# Substitutions in a nanobody against an Enterococcus head-tail connector protein

Target, the head-tail connector protein from Enterococcus: MTIEELKNYLRIDTKSDDSLLEMLRLSAEAYILGAVDNQEQAKLDARFKLAVALLVGSWYESRSNESASTSEIPFGVQSIITQLRGV

Starting nanobody, numbered sequentially along the chain: QVQLVESGGGLVQAGGSLTLSCVASGRTSSIYTMGWFRQAPGKEREFVAAIYWDFDFTNYADSVKGRFTISRDDAKNTVYLQMNSLKPEETAVYYCAAADRVVTRFRPSSFDYWGQGTQVTVSS

Here is the predicted structure of the unmutated complex.
């Protein structure tokens, strides 16, 4: 998934956080792919993009509020990861 | 600018079924999340169900899981809420909502566009 695609999903209109968003995107992809058996097939699934967007969105929001769910996996992400393991 | 129009509300007996529809128009290409909220008299607007449009992935409030189904018709820019086994406490105005982003929390403040609502009344 591209950084521009991710920014569209999250409605991020600035470039000032592009480096942070790229780091978060790579971390989210690694988190998801580390839990699946067929990484190349998982990357082709539309649910992979949704899971990346949910993780990055949650982490990006949390960086401005340390008391918010900083270690919490967003609703639905674990379910998507389980589904991607079957691909 | 997105406009949402609900339909399908009405009076139904407890245990009955209704299907709500929400037609979206305007700049709909940027809408990633659509959902349903409801507001009973004297209560706050509460989340019912949501769908991530392009991903066909759904989420439900615990109180409606197994009884309500949210779905979409991409050709008609329409989201449906199939409500089965309705209970009197589900009497409320049901609102369609949409957001131009992937929503991470299903709160009213997370959604940018709202319909005017459709009344659902469940009689005992």
């Amino acid at each position: 998934m591209t950084i521009e695609e991710l920014k569209n999903y999250l409605r991020i209109d600035t470039k000032s956080d592009d480096s942070l968003l790229e780091m978060l995107r790579l971390s989210a992809e690694a988190y998801i792919l580390g839990a699946v058996d067929n990484q190349e097939q998982a990357k082709l699934d539309a649910r992979f993009k949704l899971a990346v967007a949910l993780l990055v969105g949650s982490w990006y929001e949390s960086r401005s509020n340390e008391s918010a769910s900083t270690s919490e996996i967003p609703f639905g992400v674990q379910s998507i990861i389980t589904q991607l393991r079957g691909v | 600018q997105v406009q949402l129009v609900e339909s399908g509300g009405g009076l139904v007996q407890a245990g009955g079924s209704l299907t709500l529809s929400c037609v979206a128009s305007g700049r709909t290409s940027s809408i990633y999340t659509m959902g349903w909220f409801r507001q009973a008299p004297g209560k706050e607007r509460e989340f019912v169900a949501a769908i991530y449009w392009d991903f066909d992935f759904t989420n439900y409030a615990d109180s409606v899981k197994g009884r309500f189904t949210i779905s979409r018709d991409d050709a008609k820019n329409t989201v449906y809420l199939q409500m089965n086994s309705l209970k009197p406490e589900e009497t409320a105005v049901y609102y369609c909502a949409a957001a131009d982003r992937v929503v991470t929390r299903f709160r009213p403040s997370s959604f940018d566009y709202w319909g005017q609502g459709t009344q659902v009344t469940v009689s005992s």

Every structure and binding outcome described here was computed, and nothing was measured.

## N59W/R105L

The N59W/R105L mutant was predicted to bind worse than the starting design, which remained the baseline. In CDR2, N59 had only grazed target F75, whereas tryptophan lay against F75 and G76. Meanwhile binder F55 lost target A46, and binder F57 lost G76. The bulky indole may have displaced its neighbours, but R105L in CDR3 could also have contributed, although neither residue at 105 touched the target consistently.

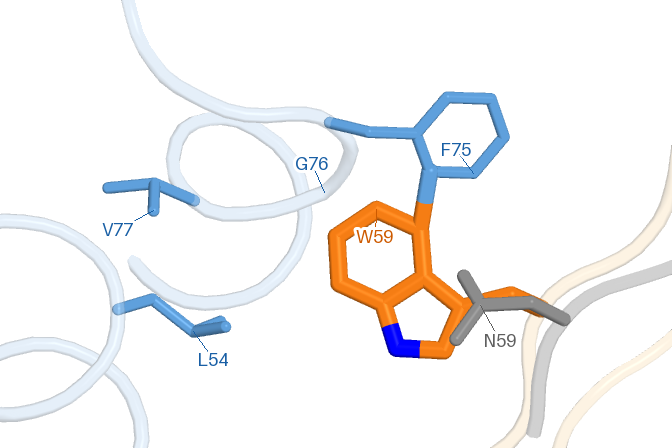
N59W near target F75 and G76, with the old side chain in gray, the new one in orange and target residues in blue. In every panel, a dashed line is a polar contact in that particular model; some don't hold up in repeat predictions, and the text doesn't count them.

## V102S/V103L

V102S/V103L, in CDR3, was predicted to be strongly deleterious. V102 had formed a backbone-to-backbone hydrogen bond with target Y9 and nestled among Y9, L50 and L54, while V103 only brushed target L54. The mutant could not be placed reliably on the target. A small polar serine probably suited this hydrophobic patch poorly, though the two substitutions were not separated.

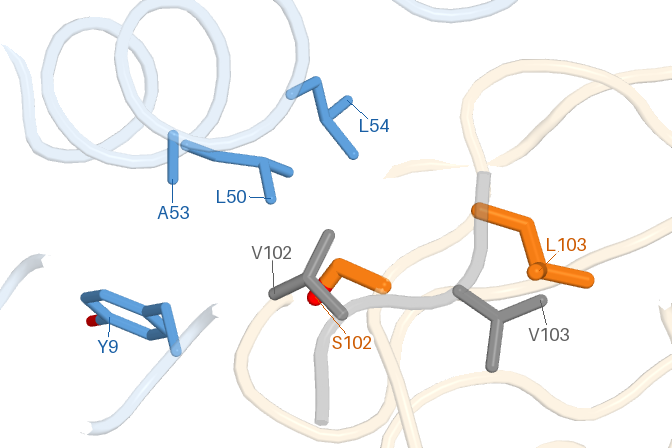
V102S/V103L with target Y9, L50, A53 and L54.

## F55V

With F55V alone, the nanobody was predicted to bind much worse. This CDR2 phenylalanine had rested against target Y9, A46 and L50, and the mutant had no dependable binding pose. Valine is also hydrophobic, so the result suggested that the position needed the reach or flat face of the ring.

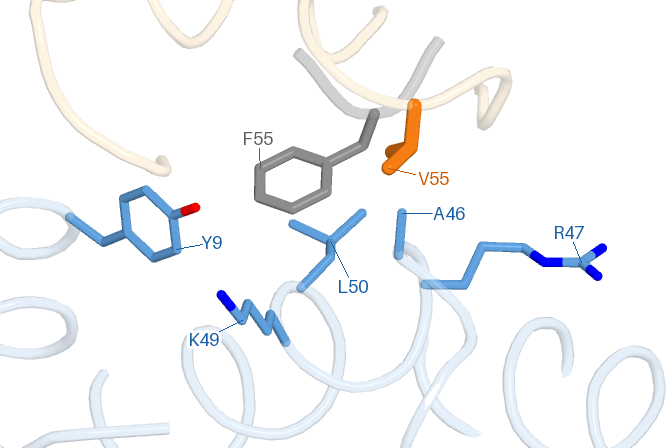
F55V with target Y9, A46, K49 and L50.

## F57Y/R107T

F57Y/R107T was predicted to bind better, and both substitutions entered the baseline. In CDR2, F57 had contacted target L50, G76 and I80. Tyrosine kept L50 and I80, exchanged G76 for R47, and hydrogen-bonded to target S79 and Q83.

The added hydroxyl plausibly let the ring engage polar groups at the edge of a hydrophobic patch. Position 107 in CDR3 had no persistent target contact before or after, but its share of the gain was not tested separately.

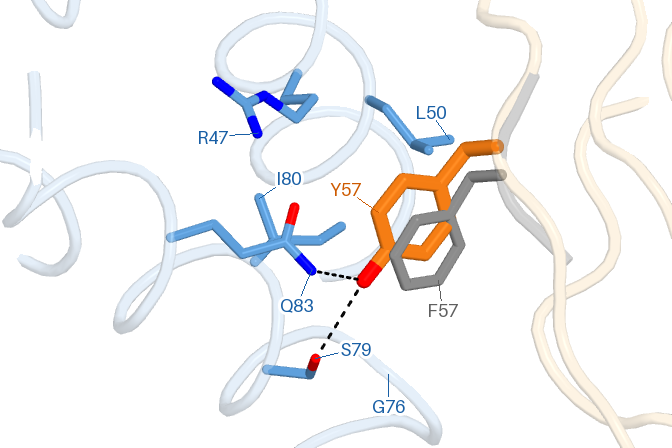
F57Y with target R47, L50, S79, I80 and Q83.

## Y52E

The CDR2 substitution Y52E was predicted to be highly deleterious. Y52 had lain across target L50 and L54, and with glutamate no convincing complex emerged. Leucines offer nothing to compensate a carboxylate for the water it sheds on burial, so both the new charge and the missing ring were likely costs.

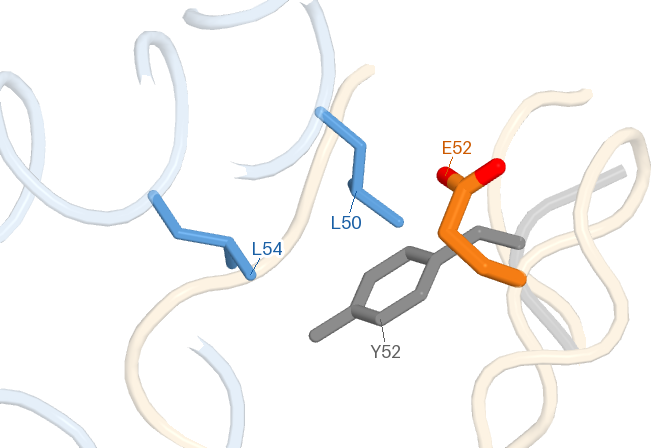
Y52E with target L50 and L54.

## Y32Q/R105K

Y32Q/R105K was predicted to be beneficial and became the new baseline. In CDR1, Y32 had touched target N8 and Y9, while glutamine touched only Y9. Position 105 still made no lasting contact as lysine. Elsewhere, binder Y57 lost its hydrogen bond to target S79, and binder R101 no longer sat close to the like charge of target R11.

Relief of that repulsion may have helped, but the contacts did not clearly explain the gain or assign it to either substitution.

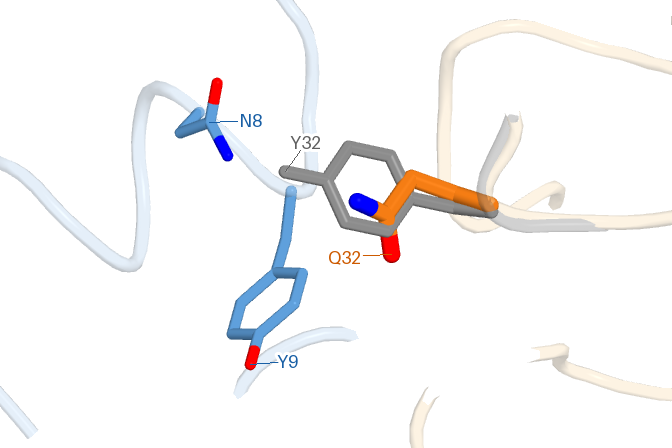
Y32Q with target N8 and Y9.

## Y57V/T104G

Predicted binding was far worse for Y57V/T104G. Valine at binder position 57 retained target R47, L50 and I80 but lost the packing and hydrogen bond with Q83. In CDR3, T104 had contacted target L54 and G57 and hydrogen-bonded to E61, whereas glycine merely skimmed L54, P74 and F75.

New contacts from binder N59 to target F75 and binder V102 to target L50 did not compensate. Each substitution removed a hydrogen-bonding hydroxyl, so either could have been responsible.

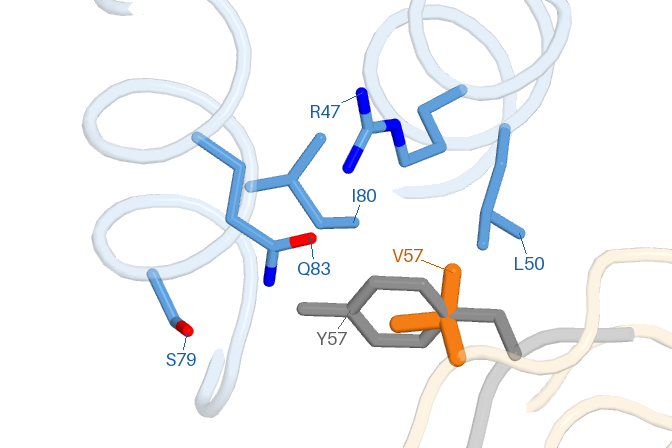
Y57V with target R47, L50, I80 and Q83.

## Y52S/D100P

The Y52S/D100P mutant was predicted to bind much worse than the baseline. Y52 had covered target L50 and L54, and D100 in CDR3 had formed a salt bridge with target R11. No reliable pose was found for the mutant. Serine offers little surface to the leucines, and proline removes the charge while constraining the backbone, so both were plausible causes.

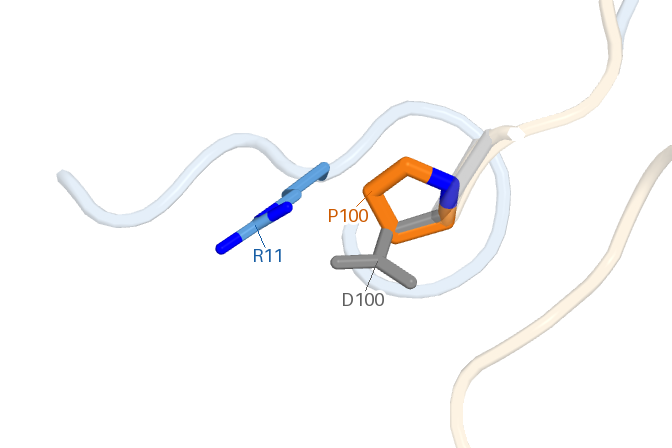
D100P, laid onto the baseline's pose, with target R11.

## Y57I/R101K

Y57I/R101K was predicted to be strongly deleterious. Isoleucine at binder position 57 kept target R47 and L50 but lost I80 and Q83, including the hydrogen bond. In CDR3, R101 had contacted target L10, and lysine contacted both L10 and the positively charged R11. Binder V102 gained target L50, while binder F55 lost target K49.

As with valine, a branched aliphatic residue seemed unable to match the reach of Y57, although both comparisons included a second substitution.

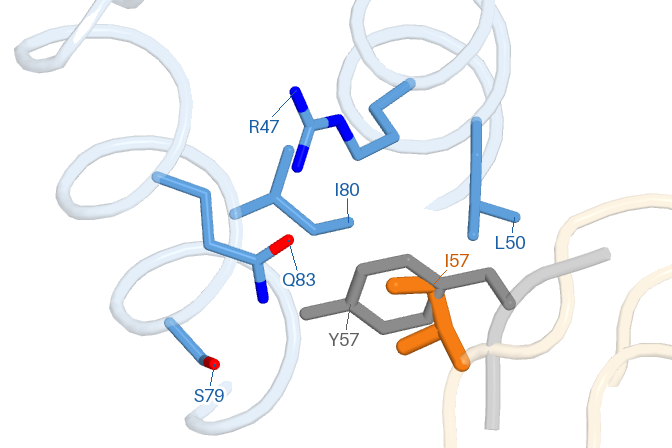
Y57I with target R47, L50, I80 and Q83.

## Y52R

For Y52R, the prediction was much worse binding. The tyrosine's contacts with target L50 and L54 gave way to a complex too uncertain to interpret. Since glutamate had fared similarly, the sign of the charge appeared to matter less than losing an uncharged ring over the leucines.

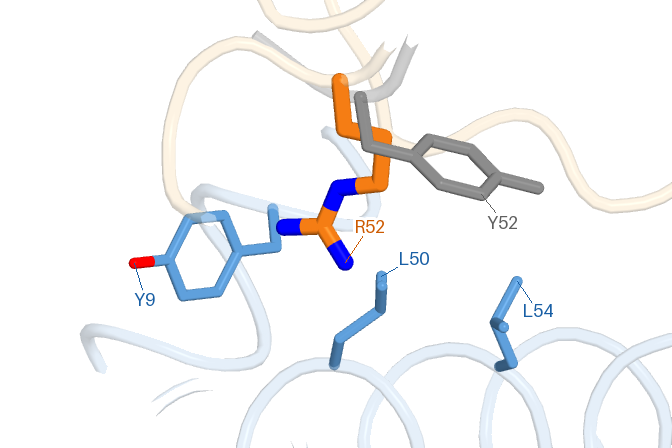
Y52R, laid onto the baseline's pose, with target Y9, L50 and L54.

## D100M/R101G

Together, D100M and R101G were predicted to bind far worse. Methionine still lay against target R11 but could not form the salt bridge. Glycine gave up the contact of R101 with target L10 and only grazed Y9 and R11. Binder Y57 regained its hydrogen bond to target S79, which was not enough. The lost charge pair, the lost packing and a more flexible CDR3 may all have contributed.

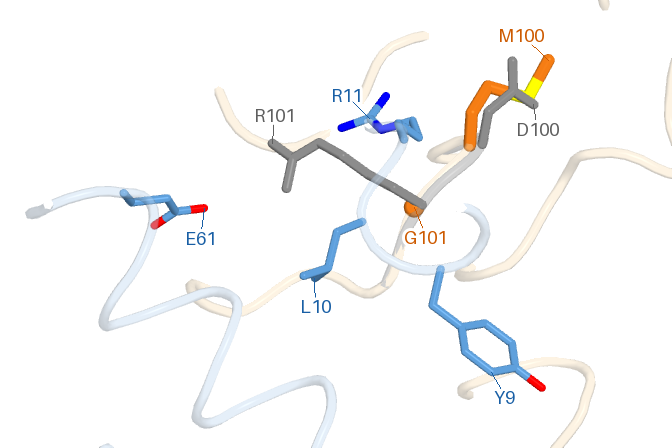
D100M/R101G with target Y9, L10 and R11.

## Y52S/R101M

A large deleterious effect was predicted for Y52S/R101M. In the baseline, Y52 met target L50 and L54, and R101 met target L10, but the mutant did not settle into a credible pose. Y52S had now given this result with two different partners, which pointed to the serine and left the effect of R101M unknown.

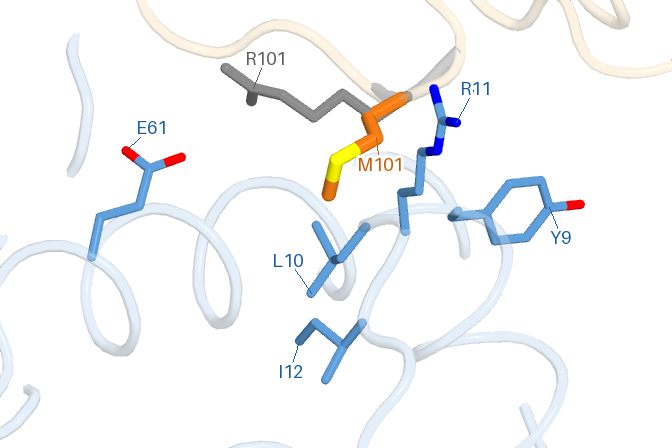
R101M, laid onto the baseline's pose, with target Y9, L10 and R11.

## Y52V/D100Y

The Y52V/D100Y mutant was predicted to bind far worse. It replaced both the ring over target L50 and L54 and the acidic partner of target R11, and its placement on the target was uncertain. Valine may have been too short to span the leucines, but the simultaneous loss of charge at binder position 100 prevented a firm conclusion.

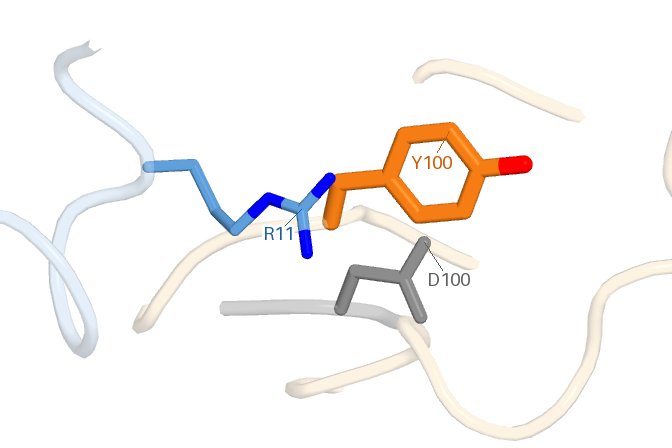
D100Y with target R11.

## Y52K

Y52K was predicted to be severely deleterious. As with arginine, no trustworthy pose remained to compare with the packing of Y52 on target L50 and L54. Lysine has a long hydrocarbon stem, but a flexible chain with a charged tip was apparently a poor replacement for a rigid aromatic face.

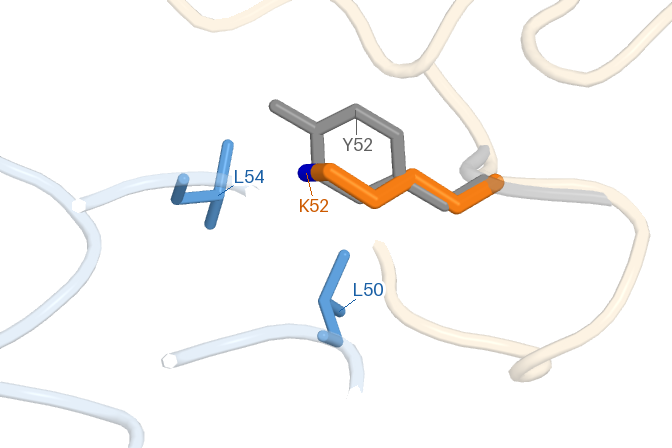
Y52K, laid onto the baseline's pose, with target L50 and L54.

## Y52F/T104N

Y52F/T104N was predicted to bind much worse. Phenylalanine kept target L50 but lost L54. Asparagine contacted target S58, giving up the threonine's packing on L54 and G57 and its hydrogen bond to E61. Binder R101 picked up target R11, and binder V102 picked up L50.

Unlike the non-aromatic replacements at 52, phenylalanine left an interpretable pose, consistent with a need for a ring. The predicted loss could have come from the missing tyrosine hydroxyl, from T104N or from both.

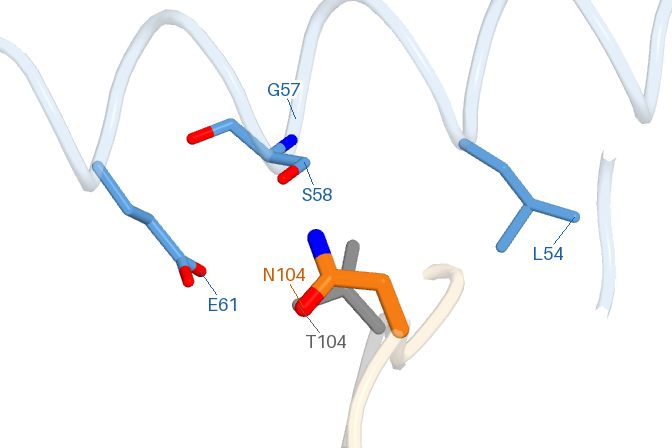
T104N with target L54, G57, S58 and E61.

## F55Q

On its own, F55Q was predicted to be highly deleterious. In this baseline F55 lay against target Y9, K49 and L50, and the glutamine mutant could not be positioned with confidence. Neither a small hydrophobic residue nor a longer polar one had replaced it successfully, suggesting that the broad nonpolar ring was what this site favored.

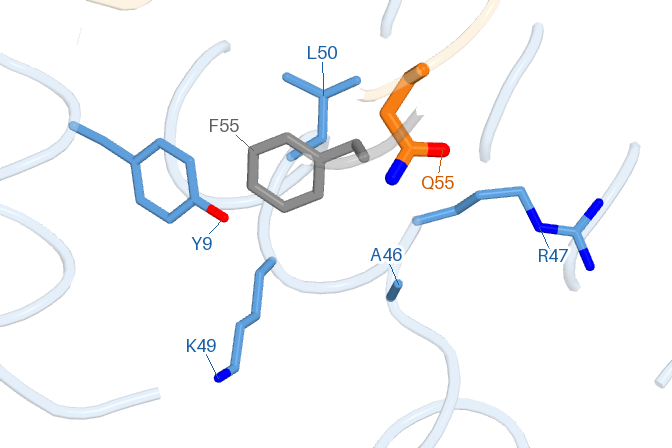
F55Q with target Y9, K49 and L50.

## V102L

V102L was predicted to bind better and was carried into the baseline. Valine had contacted target Y9 and L54, whereas leucine contacted Y9 and L50, and the backbone hydrogen bond to Y9 was preserved. The longer side chain probably filled the hydrophobic space between Y9 and L50 more fully. Because this was a single substitution, the predicted gain could be assigned to it.

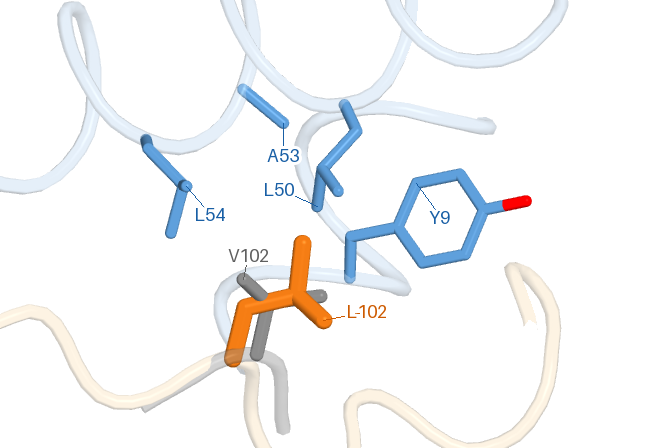
V102L with target Y9, L50, A53 and L54.

## D100E

The D100E substitution was predicted to be neutral, so the baseline kept aspartate. Both residues lay against target R11 and formed a salt bridge with it. The flexible arginine could presumably accommodate an extra methylene in its partner as long as the negative charge remained.

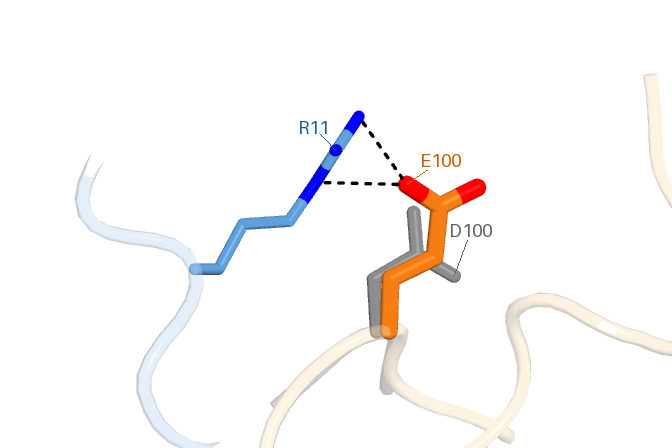
D100E with target R11.

## The best design overall

The best design carried Y32Q/F57Y/V102L/R105K/R107T. It was predicted to bind far better than the starting nanobody, with moderate confidence in the modelled interface.

Its sequence was: QVQLVESGGGLVQAGGSLTLSCVASGRTSSIQTMGWFRQAPGKEREFVAAIYWDFDYTNYADSVKGRFTISRDDAKNTVYLQMNSLKPEETAVYYCAAADRLVTKFTPSSFDYWGQGTQVTVSS

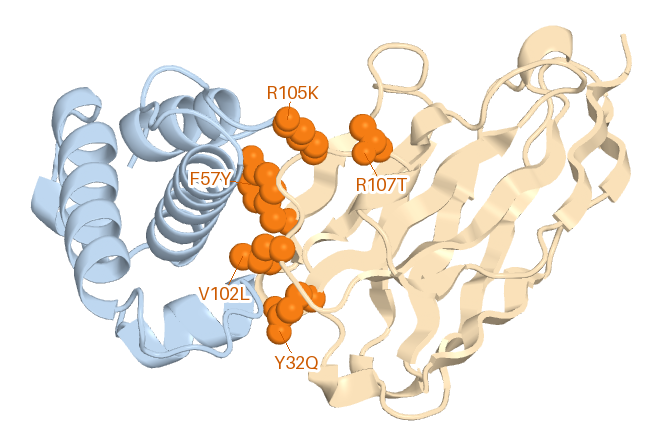
The whole final complex, with the target in pale blue, the binder in pale orange and side chains that differ from the start as orange spheres.

## What the predictions favor for this target

The predictions favored large, uncharged side chains over the target surface formed by Y9, L50 and L54. Binder Y52 covered L50 and L54, while F55 met Y9, K49 and L50. Charged residues at 52, and valine or glutamine at 55, were each strongly disfavored on their own. At binder position 102, leucine was preferred to valine, with the backbone bonded to target Y9.

Around that core, the favored design paired polar groups with specific partners. Binder Y57 packed against target R47, L50 and I80 and hydrogen-bonded to Q83, and binder T104 hydrogen-bonded to target E61. Binder position 100 accepted either acid opposite target R11, with R101 beside it on target L10. Binder Q32 touched target Y9, while N59, F106 and framework F47 of the binder gathered around target F75.

The predictions argued most clearly against shrinking or charging the aromatic core. They also discouraged branched aliphatic residues at 57, serine at 102, tryptophan at 59, loss of the acid at 100 and replacement of T104, although each of those lessons rested on double mutants.